A binder to this response regulator receiver protein faces a mixed surface. Leucine, isoleucine, methionine and phenylalanine side chains lie close to acidic and basic groups on helices and loops, so covering the nonpolar parts also means placing side chains next to charges.

The target sequence is: MSAPHLLLVDDERQILELLELTLTMNGFMVSTAQSGAEAVDLAAQRHFDLILLDVVMTPCDGFETARQLRARPGCPPIVFLTGLGGDDERQRGLDLGAAYLVKPFRPAQLLDTIRATLA

The starting design, a helical minibinder of 73 residues, is: SLEDEIRELREKNKAMPPSATIEEVLEVLFQFDGLLDAVKTDPNYNERLAQEVRDFMQYALDHLKKQIPEANQ

Computed backbone of the complex, before any changes:
Amino acid sequence: MSAPHLLLVDDERQILELLELTLTMNGFMVSTAQSGAEAVDLAAQRHFDLILLDVVMTPCDGFETARQLRARPGCPPIVFLTGLGGDDERQRGLDLGAAYLVKPFRPAQLLDTIRATLA
Amino acid sequence: SLEDEIRELREKNKAMPPSATIEEVLEVLFQFDGLLDAVKTDPNYNERLAQEVRDFMQYALDHLKKQIPEANQ
């Protein structure tokens, strides 16, 4: 049996490093992308079990990135990570993905959301 | 203010005991993650403030990585 393989998407290197550290410590395989374009390219090249996608990114935000990812057949579930907690943003996220996690969150909340989404 | 929030969180991290767990340090780092989003979406975006958050996160991440055993392969 192999560990689930997650794609982490965020345009901030420090946030990718934080997420990678947290998730590898908890038994996940991780790949990272610093842009929506990179994420789309990686997802076209290999299977991922779940995508963690930041909404606050430039130039292509997470909602647009999710739209592009979902245009391909077999898109894995998307979990949004974001500081944008408004009702409209949350609804847009849930129309596109499996979960919407508003920052700040605890590591345990992140892990619980991932595990529930993979179940 | 965002600058005040960043300063307070930095001081909280400095006050953490030497016995703070990796998990406790990660929780502080995730709070900086949220603050970075707040700075980036502020109508009065302040690049200096964003860079302060990034620099602190990098410093903390570098130290935390030294505590994680490479035997996790």

All structures and effects on binding described here are computed, and none has been measured. Each candidate is compared with its parent, the best design up to that point.

Our calculations indicate that L29Y+Q31F+K40N, all in the binder's second helix, strongly disfavors complex formation. In the parent, L29 rests on target L18, Q31 rests on target P104, and K40 forms salt bridges with target D11 and E12. The candidate cannot be placed reliably on the target, so its contacts are unknown and no single change can be blamed.

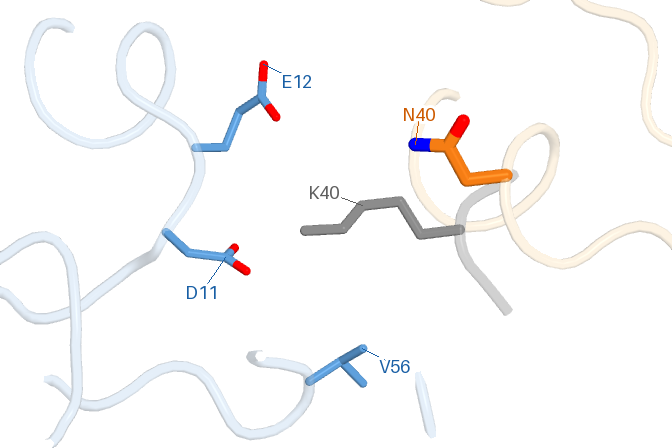
K40N is shown with target D11, E12 and V56, with the old side chain in gray, the new one in orange and target residues in blue. Here and below, any dashes link polar atoms that lie close in one sampled model; the text goes by what most predictions agree on, which may be fewer bonds.

Upon F30K, the complex is predicted to form far less readily. F30, in the second helix, sits among target L18, L19, T22, F105, P107 and L110, whereas lysine keeps only F105. The likely cost comes from withdrawing an aromatic ring from a largely nonpolar pocket and offering a charge in its place.

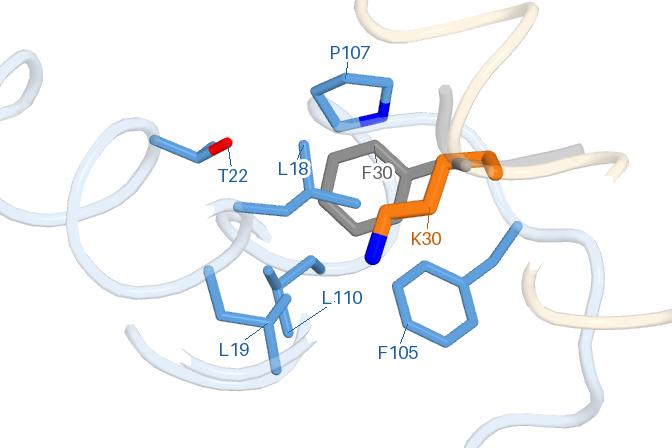
F30K is shown with target L18, L19, T22, F105, P107 and L110.

With D33T, a turn further along, the modelled interaction is essentially undisturbed. Threonine keeps the aspartate's contacts with target I15 and K103 but gives up the salt bridge to K103, which suggests that this ion pair brings little net benefit. The parent is retained.

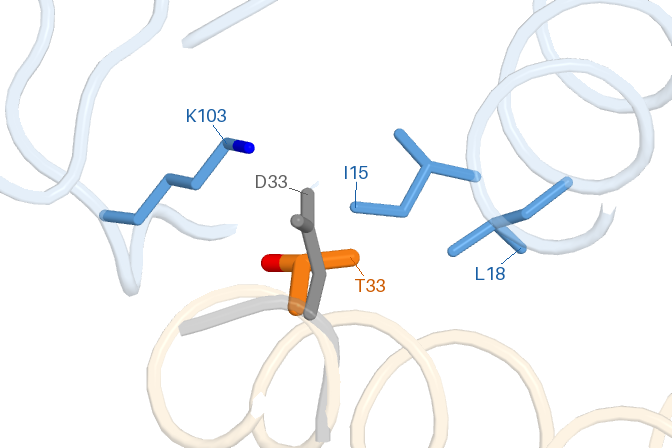
D33T is shown with target I15, L18 and K103.

The binder bearing R54N is expected to engage the target less tightly than the parent does. From the third helix, R54 pairs with target E12 and lies against Q14, while the shorter, neutral asparagine hardly reaches either. Binder Q58 also trades its hydrogen bonds to target Q14 and E17 for one to R13. Reach and positive charge probably both matter here.

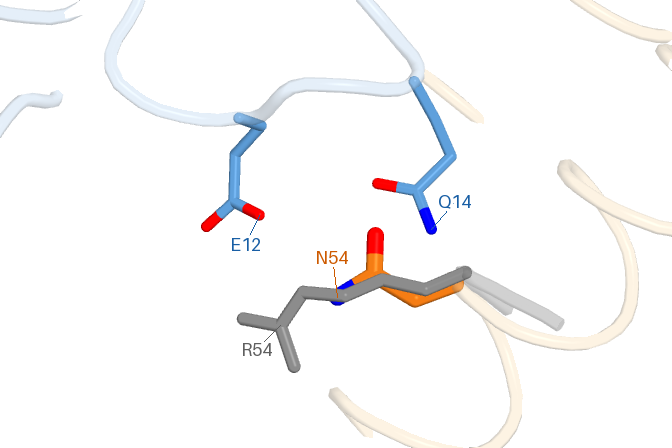
R54N is shown with target E12 and Q14.

Our calculations indicate that Q31D+D33K+M57I is neutral toward complex formation. D31 loses hold of target P104, and I57 meets target Q14 as methionine does. K33 lies along target I15, L18 and F105 but brings its positive charge near K103. Added nonpolar contact may offset that repulsion, although the changes cannot be separated. None is kept.

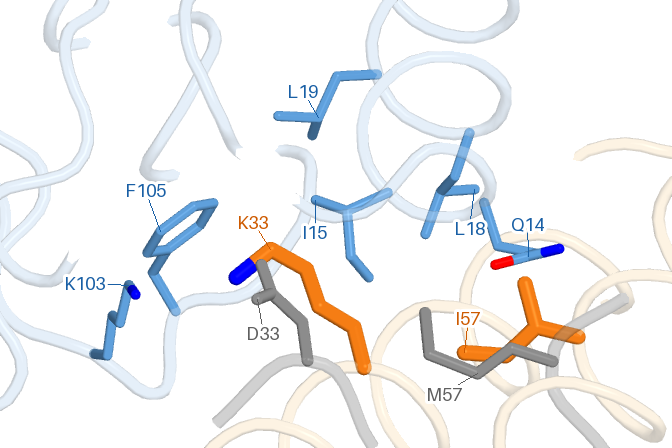
D33K and M57I are shown with target Q14, I15, L18, L19, K103 and F105.

Upon L26T+F30Y+G34W, the complex is predicted to form less readily. Along the second helix, T26 now touches target P107 and W34 reaches target K103 and P104, where the old residues only graze the surface. Y30 stays in the pocket and hydrogen-bonds to target T22 but loses L110. A hydroxyl may suit this pocket poorly, though either companion change could be responsible.

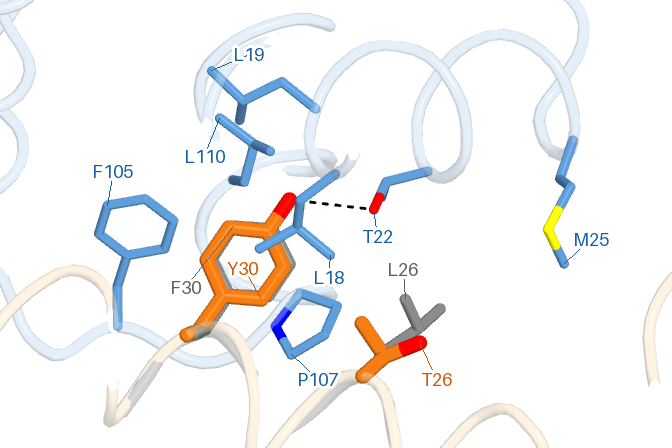
F30Y and L26T are shown with target L18, L19, T22, M25, F105, P107 and L110.

Due to D37A, the computed interaction is reinforced. D37, in the second helix, looks well placed, with a salt bridge to target K103 and a hydrogen bond to the backbone of target G83, but it also sits close to the target's acidic D54. Alanine simply rests against K103, and binder L26 and M57 pick up target M25 and I15, respectively. Relief from repulsion, and from stripping water off a carboxylate, plausibly outweighs the lost bonds. This candidate becomes the parent.

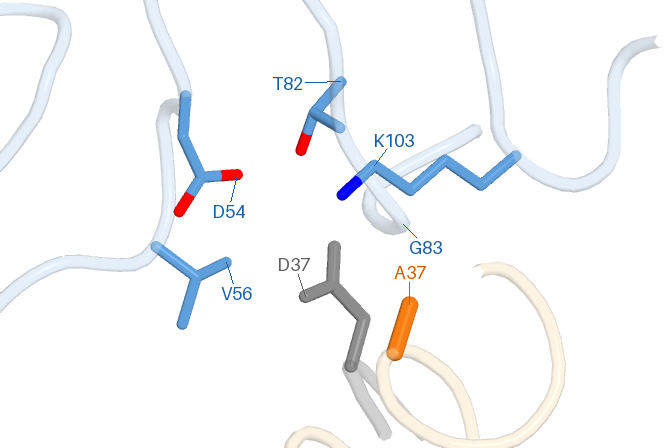
D37A is shown with target D54, V56, T82, G83 and K103.

The binder bearing H63R is predicted to engage the target about as tightly as the parent does. Neither side chain makes lasting contact from this third-helix position, and the change is not kept.

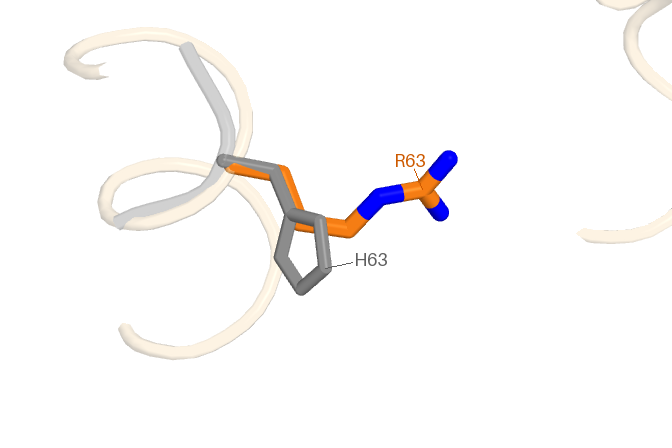
H63R is shown, with no target residue near enough to draw.

Our calculations indicate that L36I+A37I+Q58R strongly disfavors complex formation. I36 keeps the leucine's contacts with target E12 and I15, while I37 extends beyond target K103 to V56 and G83. R58 replaces hydrogen bonds to target Q14 and E17 with a salt bridge to E17, which binder L61 no longer touches. Branched isoleucines may fit poorly against the target's loops, but the contacts do not single out a cause.

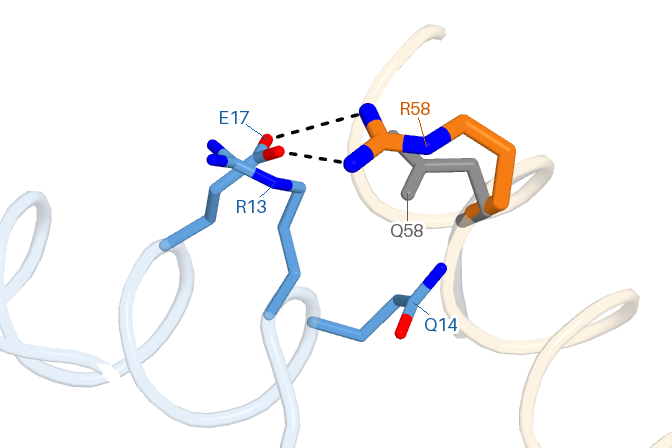
Q58R is shown with target R13, Q14 and E17.

Upon E23I+R54M+Q58E, the modelled complex forms less readily. Binder position 23 stays off the interface, and E58 exchanges the glutamine's hydrogen bonds for a salt bridge with target R13. M54 still touches target Q14 but loses E12. Together with R54N, this points to the E12 pairing as valuable, though it is not isolated here.

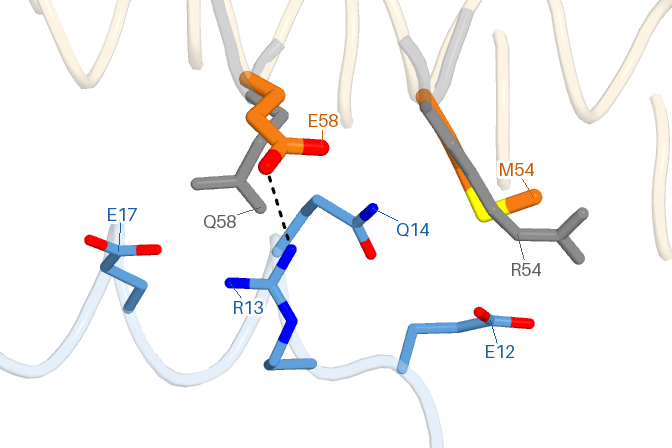
Q58E and R54M are shown with target E12, R13, Q14 and E17.

With E8A, the predicted interaction is undisturbed. This first-helix position has no persistent partner on the target before or after, and the parent stands.

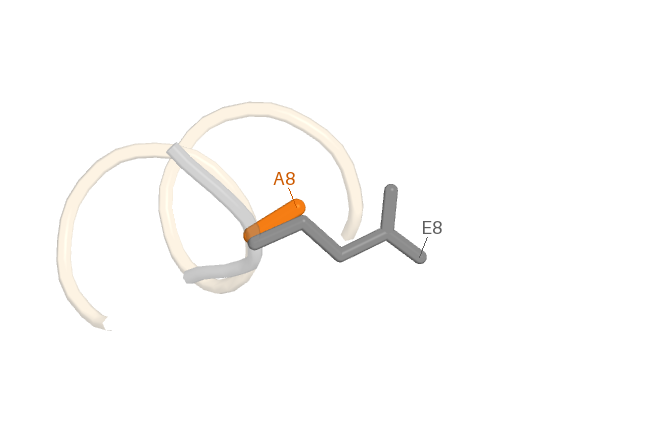
E8A is shown, with no target residue in range.

The binder bearing K40N alone is expected to engage the target about as tightly as the parent does. A hydrogen bond to target E12 replaces the lysine's salt bridges with D11 and E12, so those bridges appear dispensable. This casts suspicion on L29Y or Q31F in the first candidate, although the parent differs. K40 stays.

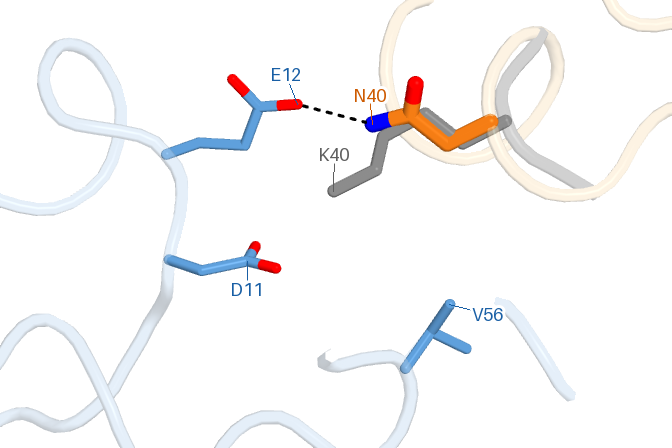
K40N is shown with target D11, E12 and V56.

Our calculations indicate that F56G favors complex formation. Neither residue at this third-helix position holds a contact with the target. Elsewhere, binder K40 gains target V56, binder L26 leaves target M25, and binder E27 loses target P107 and a salt bridge to R106. These shifts do not explain the gain, and since glycine usually destabilizes helices, it makes a poor general rule. F56G is carried forward alongside D37A.

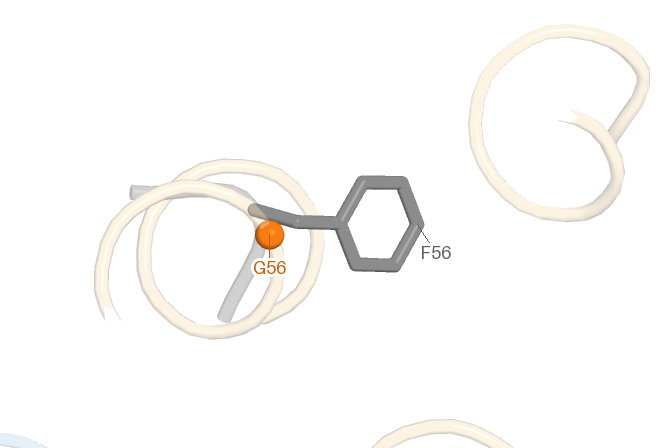
F56G is shown, with no target residue close enough to appear.

Upon D33M+H63R+Q67L, the complex is predicted to form more readily. M33 gives up the salt bridge with target K103, still touches K103 and I15, and extends to L18, L19 and F105, which also surround binder F30. R63 and L67, in the third helix, stay off the interface. A flexible, uncharged chain enlarging the nonpolar core is the likeliest explanation, especially as H63R alone is neutral on an earlier parent, but D33M is not isolated. All three changes pass into the parent.

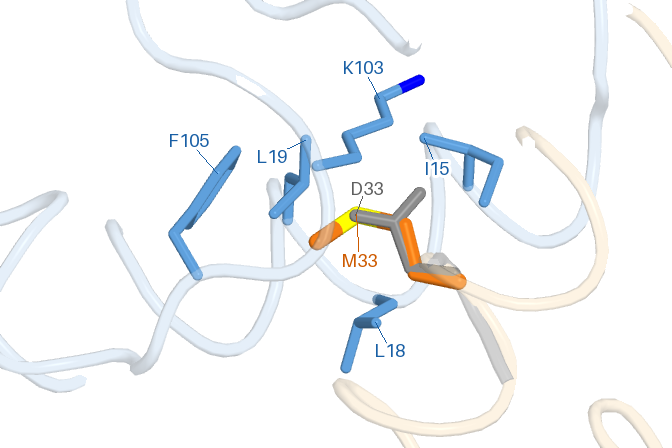
D33M is shown with target I15, L18, L19, K103 and F105.

With D4E, the computed interaction is undisturbed. The change preserves the charge at a first-helix position outside the interface. Binder F30 regains target L110, a contact absent from the parent, without evident benefit, and D4 stays.

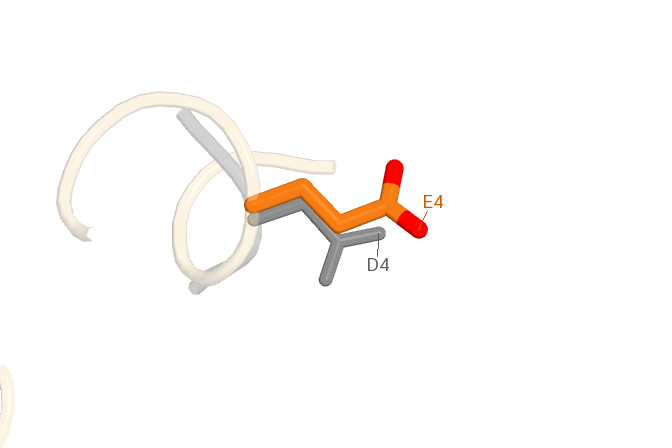
D4E is shown, with no target residue nearby.

The binder bearing I22L+F30W+L36F is predicted to engage the target less tightly than the parent does. In the second helix, L22 largely loses the isoleucine's contact with target M25. W30 occupies the same pocket but lets go of target R106, and F36 meets target E12 and I15 as leucine does. The larger rings find no new partners, so crowding or the looser hold on M25 may be the cause.

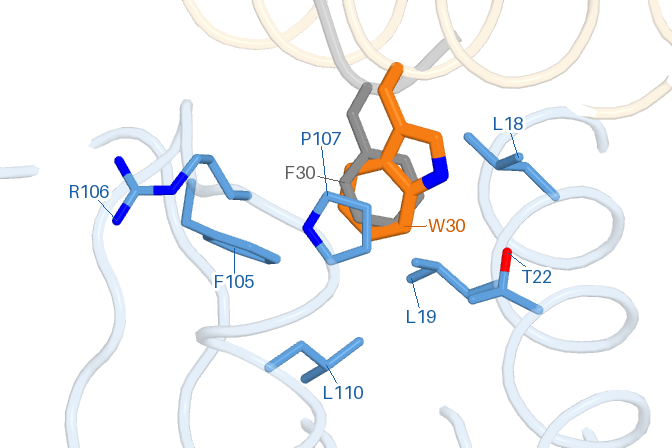
F30W is shown with target L18, L19, T22, F105, R106, P107 and L110.

Our calculations indicate that Q58Y is neutral toward complex formation. Tyrosine only brushes target Q14, to which glutamine hydrogen-bonds, so that bond seems to contribute little. The change is not adopted.

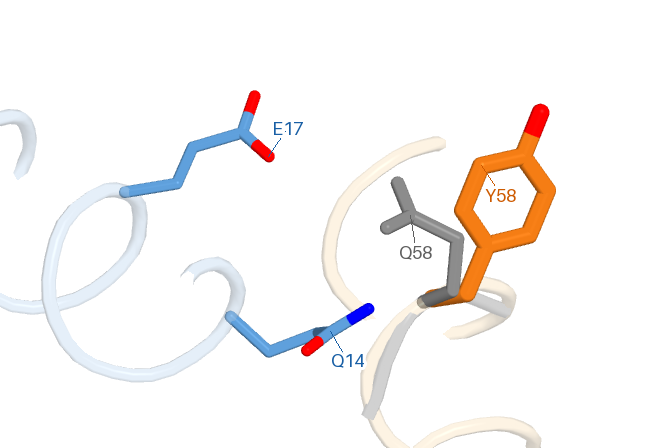
Q58Y is shown with target Q14 and E17.

Upon P69A, the modelled complex forms about as readily. The position lies in the loop after the binder's third helix, where neither residue has a stable target contact, and the parent stands.

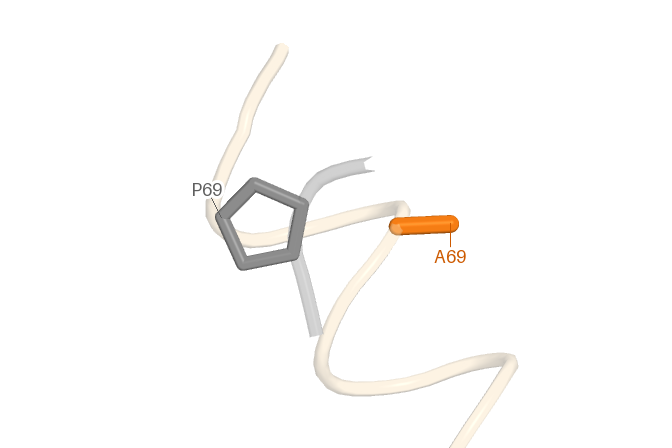
P69A is shown, with no target residue close enough to draw.

The best design carries D33M+A substitution at 37 (D37A)+F56G+H63R+Q67L. It is predicted to bind far better than the starting design, and its interface is modelled with confidence.

Its sequence is: SLEDEIRELREKNKAMPPSATIEEVLEVLFQFMGLLAAVKTDPNYNERLAQEVRDGMQYALDRLKKLIPEANQ

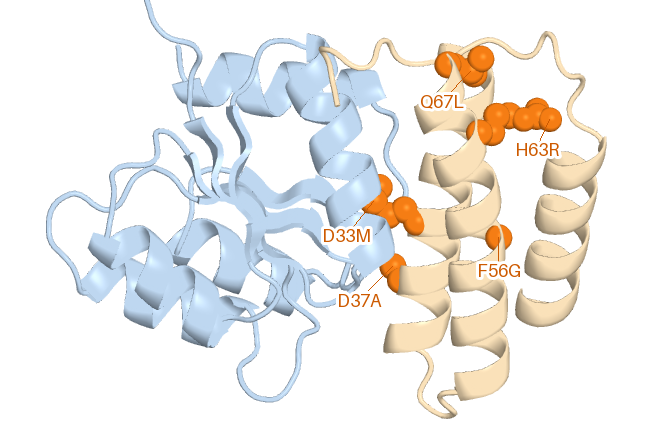
The whole final complex is shown with the target in pale blue, the binder in pale orange and the side chains that differ from the start as orange spheres.

The predictions favor a binder whose second helix lays a nonpolar core over target I15, L18, L19, F105 and P107. Phenylalanine is the preferred residue at binder position 30: lysine fares far worse, and the candidates containing tyrosine or tropyphan also fall behind. Methionine at 33 appears to extend this core, with binder L29 and L36 alongside and I22, L26, L64 and I68 covering target L21 and M25. Binder position 37 does best small and uncharged. An acid there, close to target D54, is best avoided, and a bulky branched residue is suspect.

On the third helix, the predictions favor arginine at 54 to reach target E12, while binder M57 and L61 lie over target Q14 and L18. Other polar contacts seem more negotiable, since the salt bridges from binder positions 33 and 40 and the hydrogen bond from 58 can each be given up at little computed cost. A new ion pair is therefore weak grounds for a change, particularly if it sacrifices nonpolar fit or brings like charges together.